Student: The target is the FKBP-type PPIase domain of trigger factor from Rickettsia conorii. The site spans exposed strands and neighboring loops, faced by helices 2 and 3 of an 88-residue minibinder.

Target: GDQVTIDAIGYIKEKAFEDGKLNDFKVIIGSNALIPGFEKQLIGSKTGSKVDVNVTFPENYHAKDLAGKDARFVVQIKAVHTAEPT

Starting binder: SSMEREERRLKQAEKDLEKLYALYEELLRAEGKPLDENDTTYRSLRAVKENLEEIRETKKYGLKLSLAIQMIMNLEKKIRKRLKKAKQ

The two are predicted to dock like this:
């Protein structure tokens, strides 16, 4: 996978939560390092596009105010970096 | 203060990431392979490092720090699973 750099605003029950903004967050597509399903919904996105990402935080998520909750992220793709050949 | 709590969370995440890099080096030795910079796990370690560095520079913790912590936890699970397989 490609590395994507994203901005995002997170919503729980249609309310943007105050600390739910991401700026310049970096993640590798296909790593499955985040919340289940997050990166998969970014596959095929291009720089400059806006993507709705829907996830459910695991019940055992370390941030208890988010654990088990459904969230919608409005994601702005700022950059896509392709893996370098070896 | 809440800022002090967030700084403690960041310091712990930075320490955990250092341990995770050390664990990844152990994995490379166990697999008997040189570093592949295109390995998705390695690239994710690099991405977490960049995310934490930016949090430290900006002091904007919040969701970015929470997600970075989750990345570290998940990467540890992935590395330990690969390590177990490599030692079979």
């Amino acid at each position: 996978g490609d590395q994507v750099t994203i901005d995002a605003i997170g919503y729980i029950k249609e309310k943007a939560f105050e600390d739910g903004k991401l700026n310049d967050f970096k993640v590798i597509i296909g790593s499955n390092a985040l919340i289940p399903g997050f990166e998969k919904q970014l596959i095929g996105s291009k720089t400059g596009s806006k993507v709705d990402v829907n996830v459910t935080f695991p019940e055992n998520y370390h941030a208890k105010d988010l654990a088990g909750k459904d969230a919608r992220f409005v994601v702005q793709i700022k950059a896509v970096h392709t893996a370098e050949p070896t | 203060s809440s800022m002090e709590r967030e700084e403690r969370r960041l310091k712990q995440a930075e320490k955990d990431l250092e341990k995770l890099y050390a664990l990844y080096e152990e994995l490379l030795r166990a697999e008997g392979k040189p570093l592949d910079e295109n390995d998705t796990t390695y690239r994710s370690l690099r991405a977490v490092k960049e995310n934490l560095e930016e949090i430290r520079e900006t002091k904007k913790y919040g969701l970015k720090l929470s997600l970075a912590i989750q990345m570290i936890m998940n990467l540890e699970k992935k590395i330990r699973k690969r390590l177990k397989k490599a030692k079979q």

Tutor: All structures and outcomes here are model predictions, not measurements. We compare each design with the working design, the best so far.

Student: Binder I69, on helix 3, touches target H62. How would I69G change predicted engagement?

Tutor: Predicted engagement is about unchanged. Glycine gives up that contact, while binder R9 gains a hydrogen bond to H62, so the isoleucine seems dispensable. We keep the start.

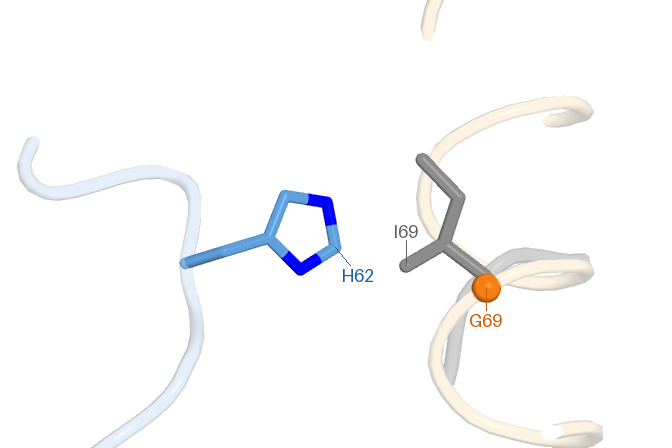
I69G beside target H62, with the old side chain gray, the new orange and target residues blue. Each close-up shows one of several predicted models, with close polar atoms joined by dashes; the text goes by what most predictions agree on, which may be fewer bonds.

Student: Binder M71 lies against target F25, A33 and L34. Which way would M71W move modelled binding?

Tutor: Predicted binding stays put. Tryptophan also reaches target K26, V27 and I28, but helix 2 loses contacts there, perhaps cancelling the gain.

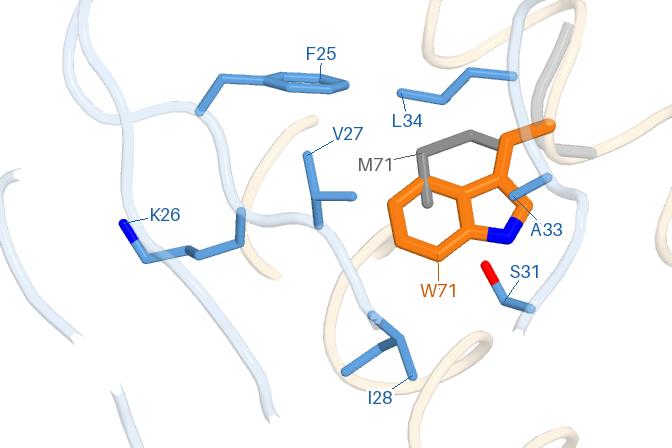
M71W with target F25, K26, V27, I28, A33 and L34.

Student: Rate S44A+R46E+S66D. Binder S44 grazes target I28 and S31, R46 has no steady partner, and S66 makes backbone hydrogen bonds with target Y61 and H62.

Tutor: Neutral, as modelled. A44 settles against I28, E46 stays free, and D66 holds H62 but loses Y61. Small gains and losses may balance.

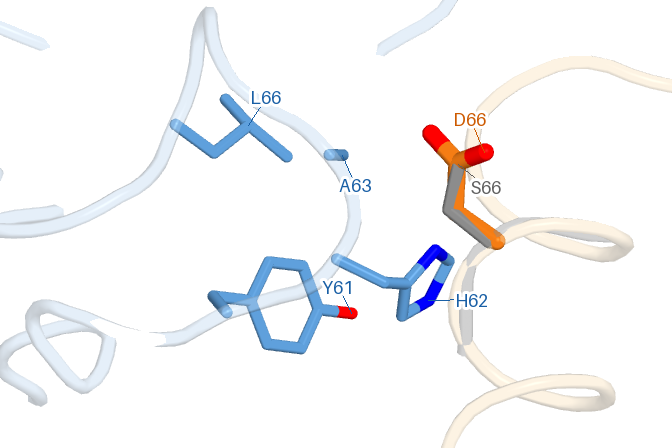
S66D near target Y61, H62, A63 and L66.

Student: Would R43K+E50Q+L63W be predicted to bind less well? Binder R43 contacts target G1, I28 and A83, and E50 touches target K26. Binder L63 nestles among target F17, G20, L22 and F73.

Tutor: Yes, less well in the prediction. K43 loses A83, Q50 switches to target Q3, and W63 adds hydrogen bonds to the target backbone. Tryptophan may be too bulky there, but no swap is isolated.

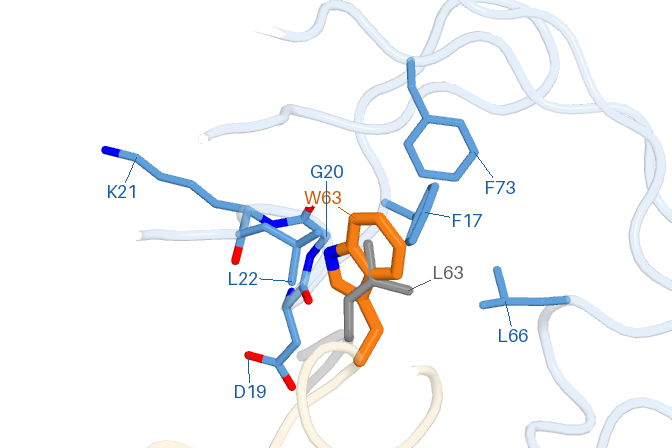
L63W among target F17, D19, G20, L22 and F73.

Student: What would S66F do to computed engagement, given the serine's backbone bonds with target Y61 and H62?

Tutor: It weakens predicted engagement. The ring leans on target P58 and Y61, those bonds disappear, and binder L63 and L67 each lose some contact. Its bulk probably shifts helix 3.

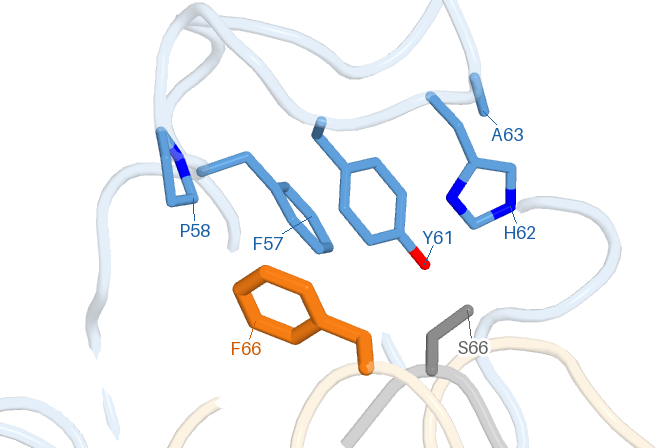
S66F near target P58, Y61 and H62.

Student: Binder R9 brushes target H62, S44 skims target I28 and S31, and G62 just reaches target D19. Where would R9S+S44N+G62R move predicted binding?

Tutor: Slightly downward, by prediction. S9 loses contact, N44 hydrogen-bonds to S31, and R62 forms salt bridges with target E18 and D19. Binder L63 loses its backbone bond to D19, which may outweigh those charge pairs.

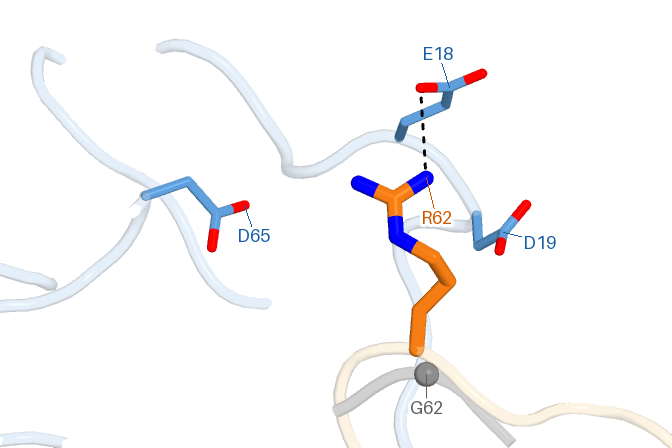
G62R near target E18, D19 and D65.

Student: Binder L75 only grazes target A33. Does L75Y help, hurt or neither?

Tutor: It hurts in the model. Tyrosine rests on target S31 and A33, but binder T40 loses S31 and binder M71 loses target F25. The ring may crowd out existing contacts.

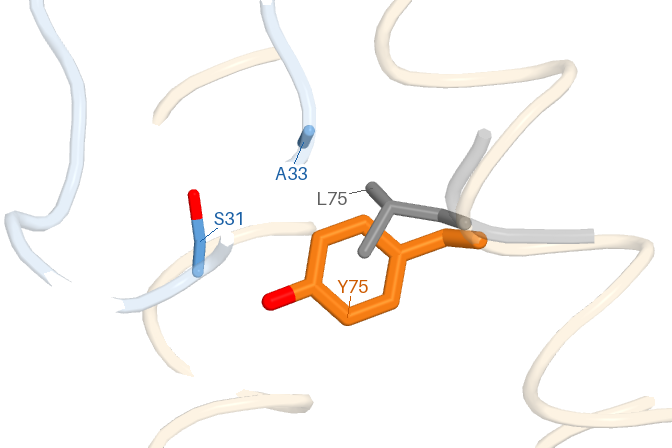
L75Y beside target S31 and A33.

Student: Would N51Q+S66N+L67F be expected to bind less well? Binder N51 touches target F25 and hydrogen-bonds to target K26's backbone. Binder S66 holds target Y61 and H62, and L67 meets target L22, F25, L34 and I35.

Tutor: Yes, predicted binding is far worse. N66 retains its backbone bonds and F67 adds target F38, but the longer Q51 loses K26. That loss is a plausible cause, though the swaps come together.

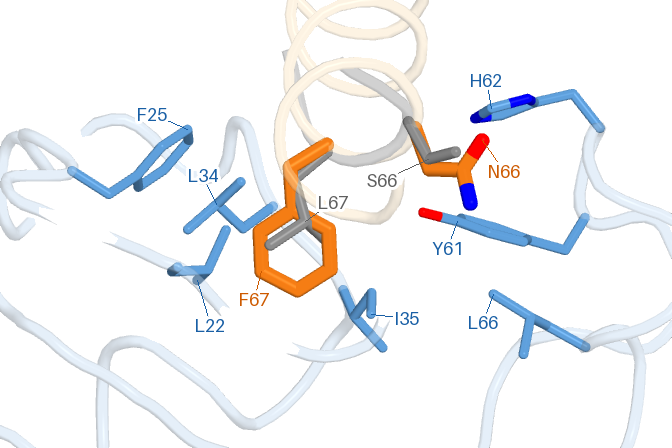
L67F+S66N with target L22, F25, L34, I35, Y61 and H62.

Student: Binder E54, on helix 2, forms a salt bridge with target K26. How would E54K alter modelled engagement?

Tutor: Computed engagement weakens. K54 pairs with target D24, and binder E50 takes over the bridge to K26, so the contacts don't explain the drop. The start remains our working design.

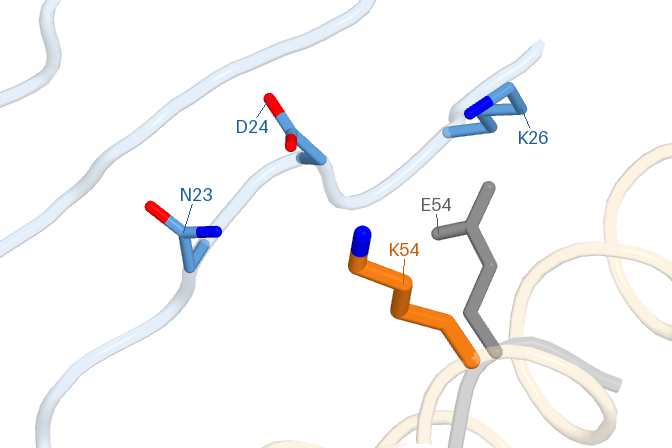
E54K near target N23, D24 and K26.

Student: In what direction would S44A+E50D+Q70G move computed binding? Binder S44 lightly contacts target I28 and S31, E50 touches target K26, and Q70 rests against target Y61 and H62.

Tutor: Upward, in the prediction, making this the working design. A44 sits against I28, D50 keeps K26, and G70 makes a backbone hydrogen bond with H62. Smaller side chains may let the helices seat better, though no single swap can take credit.

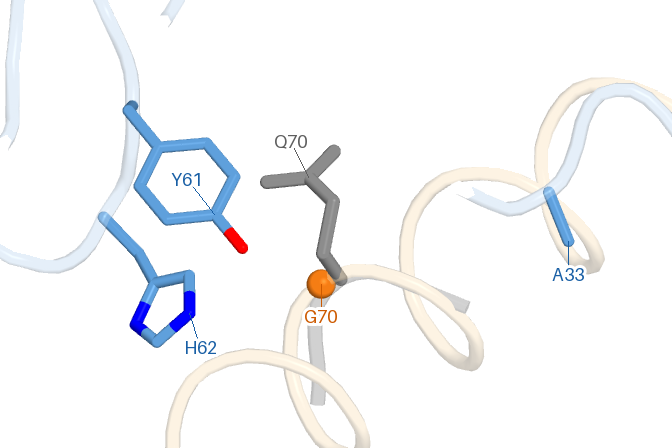
Q70G near target A33, Y61 and H62.

Student: Binder L67 now touches target L22, F25, L34, I35 and F57. How do you rate L67F alone?

Tutor: It helps slightly, as computed, and is carried forward. The ring also reaches target F38 and F73, probably filling the hydrophobic pocket more fully. Phenylalanine itself therefore seems unlikely to explain the earlier large drop, although the background differs.

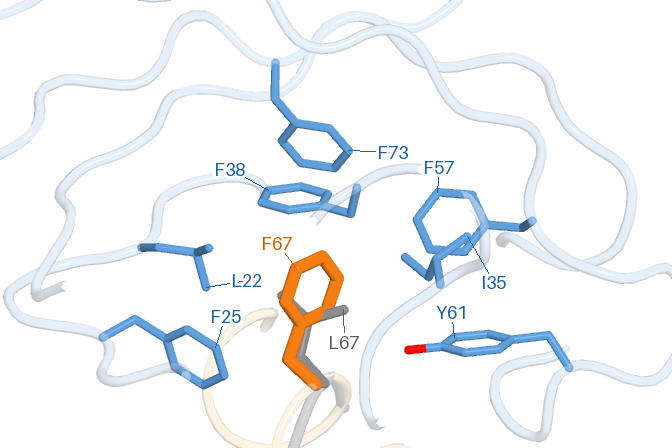
L67F among target L22, F25, I35, F38, F57 and F73.

Student: Binder T40, M73 and L75 touch target S31, H62 and A33, respectively. Would T40H+M73N+L75F be expected to bind less well than the working design?

Tutor: Yes, it is predicted to bind far less well. H40 bonds to the target backbone at G30 and S31, and F75 keeps A33, but N73 nearly leaves H62. Binder R43, A47 and D50 lose contacts too, suggesting that the combination unseats helix 2.

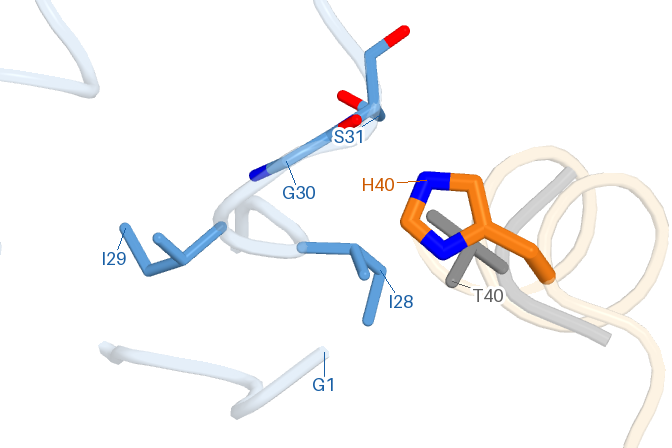
T40H near target I28, G30 and S31.

Student: Binder F67 occupies that hydrophobic pocket. How would F67M affect predicted engagement?

Tutor: Modelled engagement is about the same, so F67 stays. Methionine touches only target L22, F25 and F38, suggesting that hydrophobic character matters more than reaching every wall.

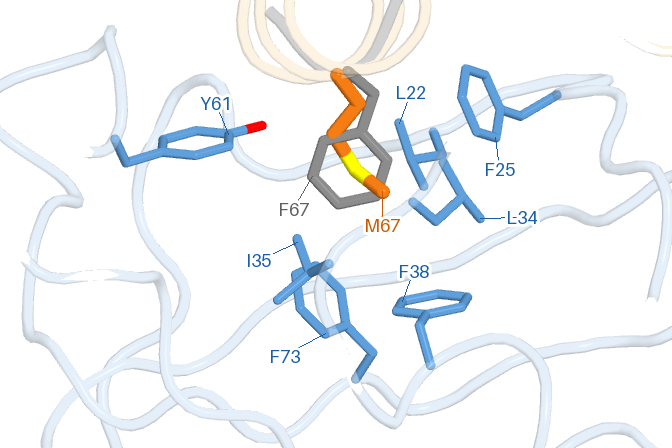
F67M among target L22, F25, L34, I35, F38 and F73.

Student: Which way would A47M+L63P+K78Q shift modelled binding? Binder A47 touches target K26 and I28, and K78 bonds to target S31's backbone. Binder L63 sits against target L22, F73 and their neighbors, with a backbone bond to target D19.

Tutor: Far downward, by prediction. M47 adds target V27 and Q78 adds target N32, but P63 loses L22, F73 and the bond to D19. Proline lacks both an amide hydrogen and leucine's reach, making it the likeliest culprit, though it isn't isolated.

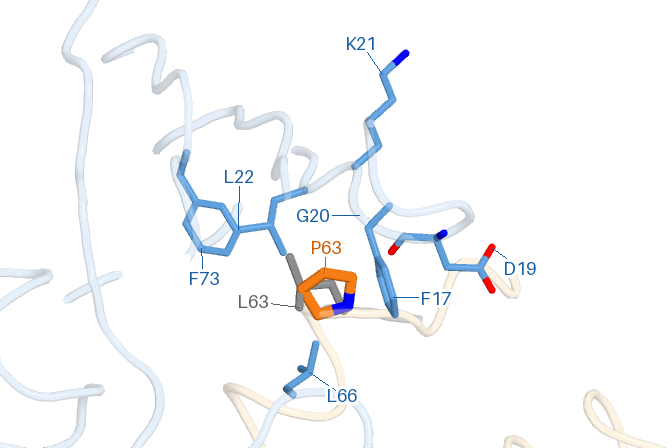
L63P near target F17, D19, G20, L22 and F73.

Student: Rate K64A+F67L+K87R. Binder K64 touches target F25 and bonds to target N23's backbone, F67 fills the pocket, and K87 has no lasting contact.

Tutor: It helps slightly in the model and becomes the working design. A64 keeps F25, L67 contacts target L22, F25, I35 and F57, and R87 stays free. The salt bridge with target K26 passes from binder E54 to D50. These contacts don't clearly explain the gain, and we can't credit leucine alone.

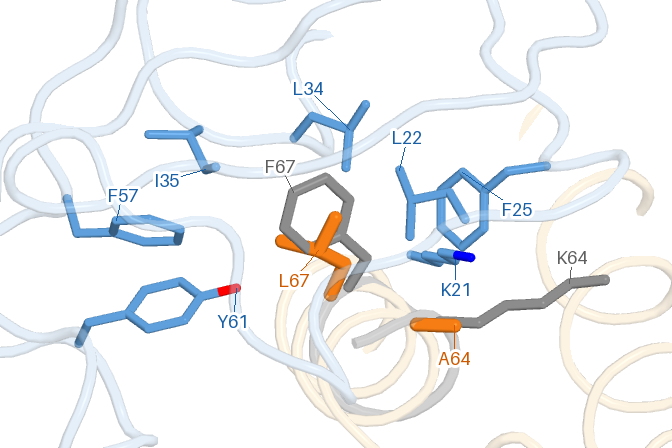
F67L+K64A with target L22, F25, I35 and F57.

Student: Would E53K+S66D+M73E be predicted to bind less well? Binder E53 has no steady partner, S66 bonds with target Y61 and H62, and M73 touches that same histidine.

Tutor: No, about as well by prediction, so the working design stands. K53 stays free and E73 keeps H62. D66 retains its backbone bonds and adds target A63 and L66, but nears target D65, whose like charge may offset the gain.

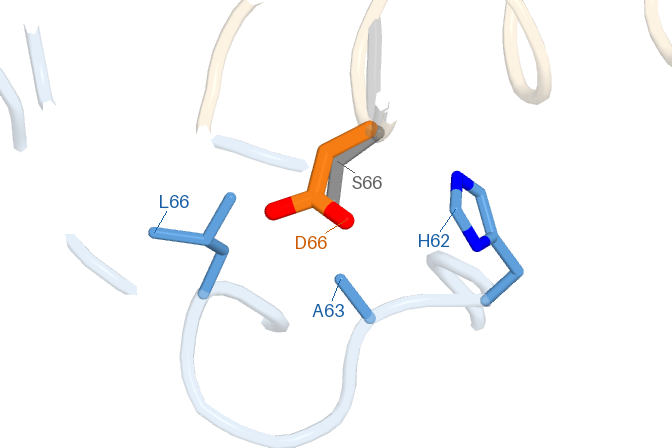
S66D beside target H62, A63 and L66.

Student: Which design is best overall?

Tutor: The one carrying S44A+E50D+K64A+Q70G+K87R, with leucine back at 67. It is predicted to be far better than the start, with a confidently modelled interface.

Final binder: SSMEREERRLKQAEKDLEKLYALYEELLRAEGKPLDENDTTYRALRAVKDNLEEIRETKKYGLALSLAIGMIMNLEKKIRKRLKKARQ

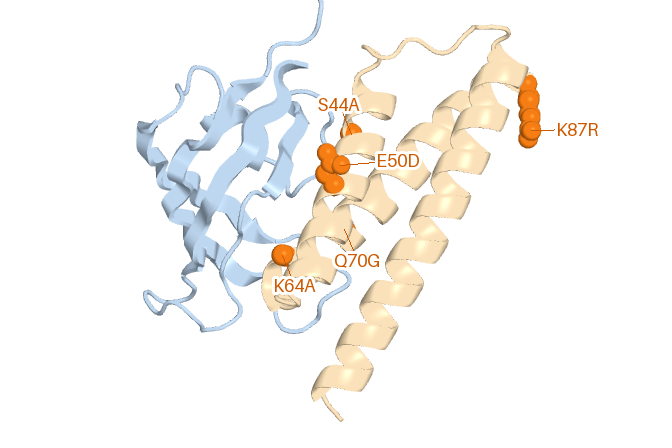
The final complex, with the target pale blue, the binder pale orange and side chains that differ from the start as orange spheres.

Student: What does this target want from a binder?

Tutor: The predictions favor a hydrophobic face on helix 3, with binder L63, L67 and M71 covering the patch around target L22, F25 and I35. Position 67 accepts leucine, phenylalanine or methionine, and 71 tolerates tryptophan.

Around that core, they favor hydrogen bonds involving backbone: binder N51 with target K26, L63 with target D19, and S66 and G70 with the target's H62 loop. Small binder residues at 44, 47 and 70 fit, as does an acidic side chain near target K26.

They disfavor phenylalanine at binder position 66, tyrosine at 75 and lysine at 54. Proline or tryptophan at 63, glutamine at 51 and histidine at 40 are suspect only from combined swaps. Here, new contacts seldom pay when they displace existing ones.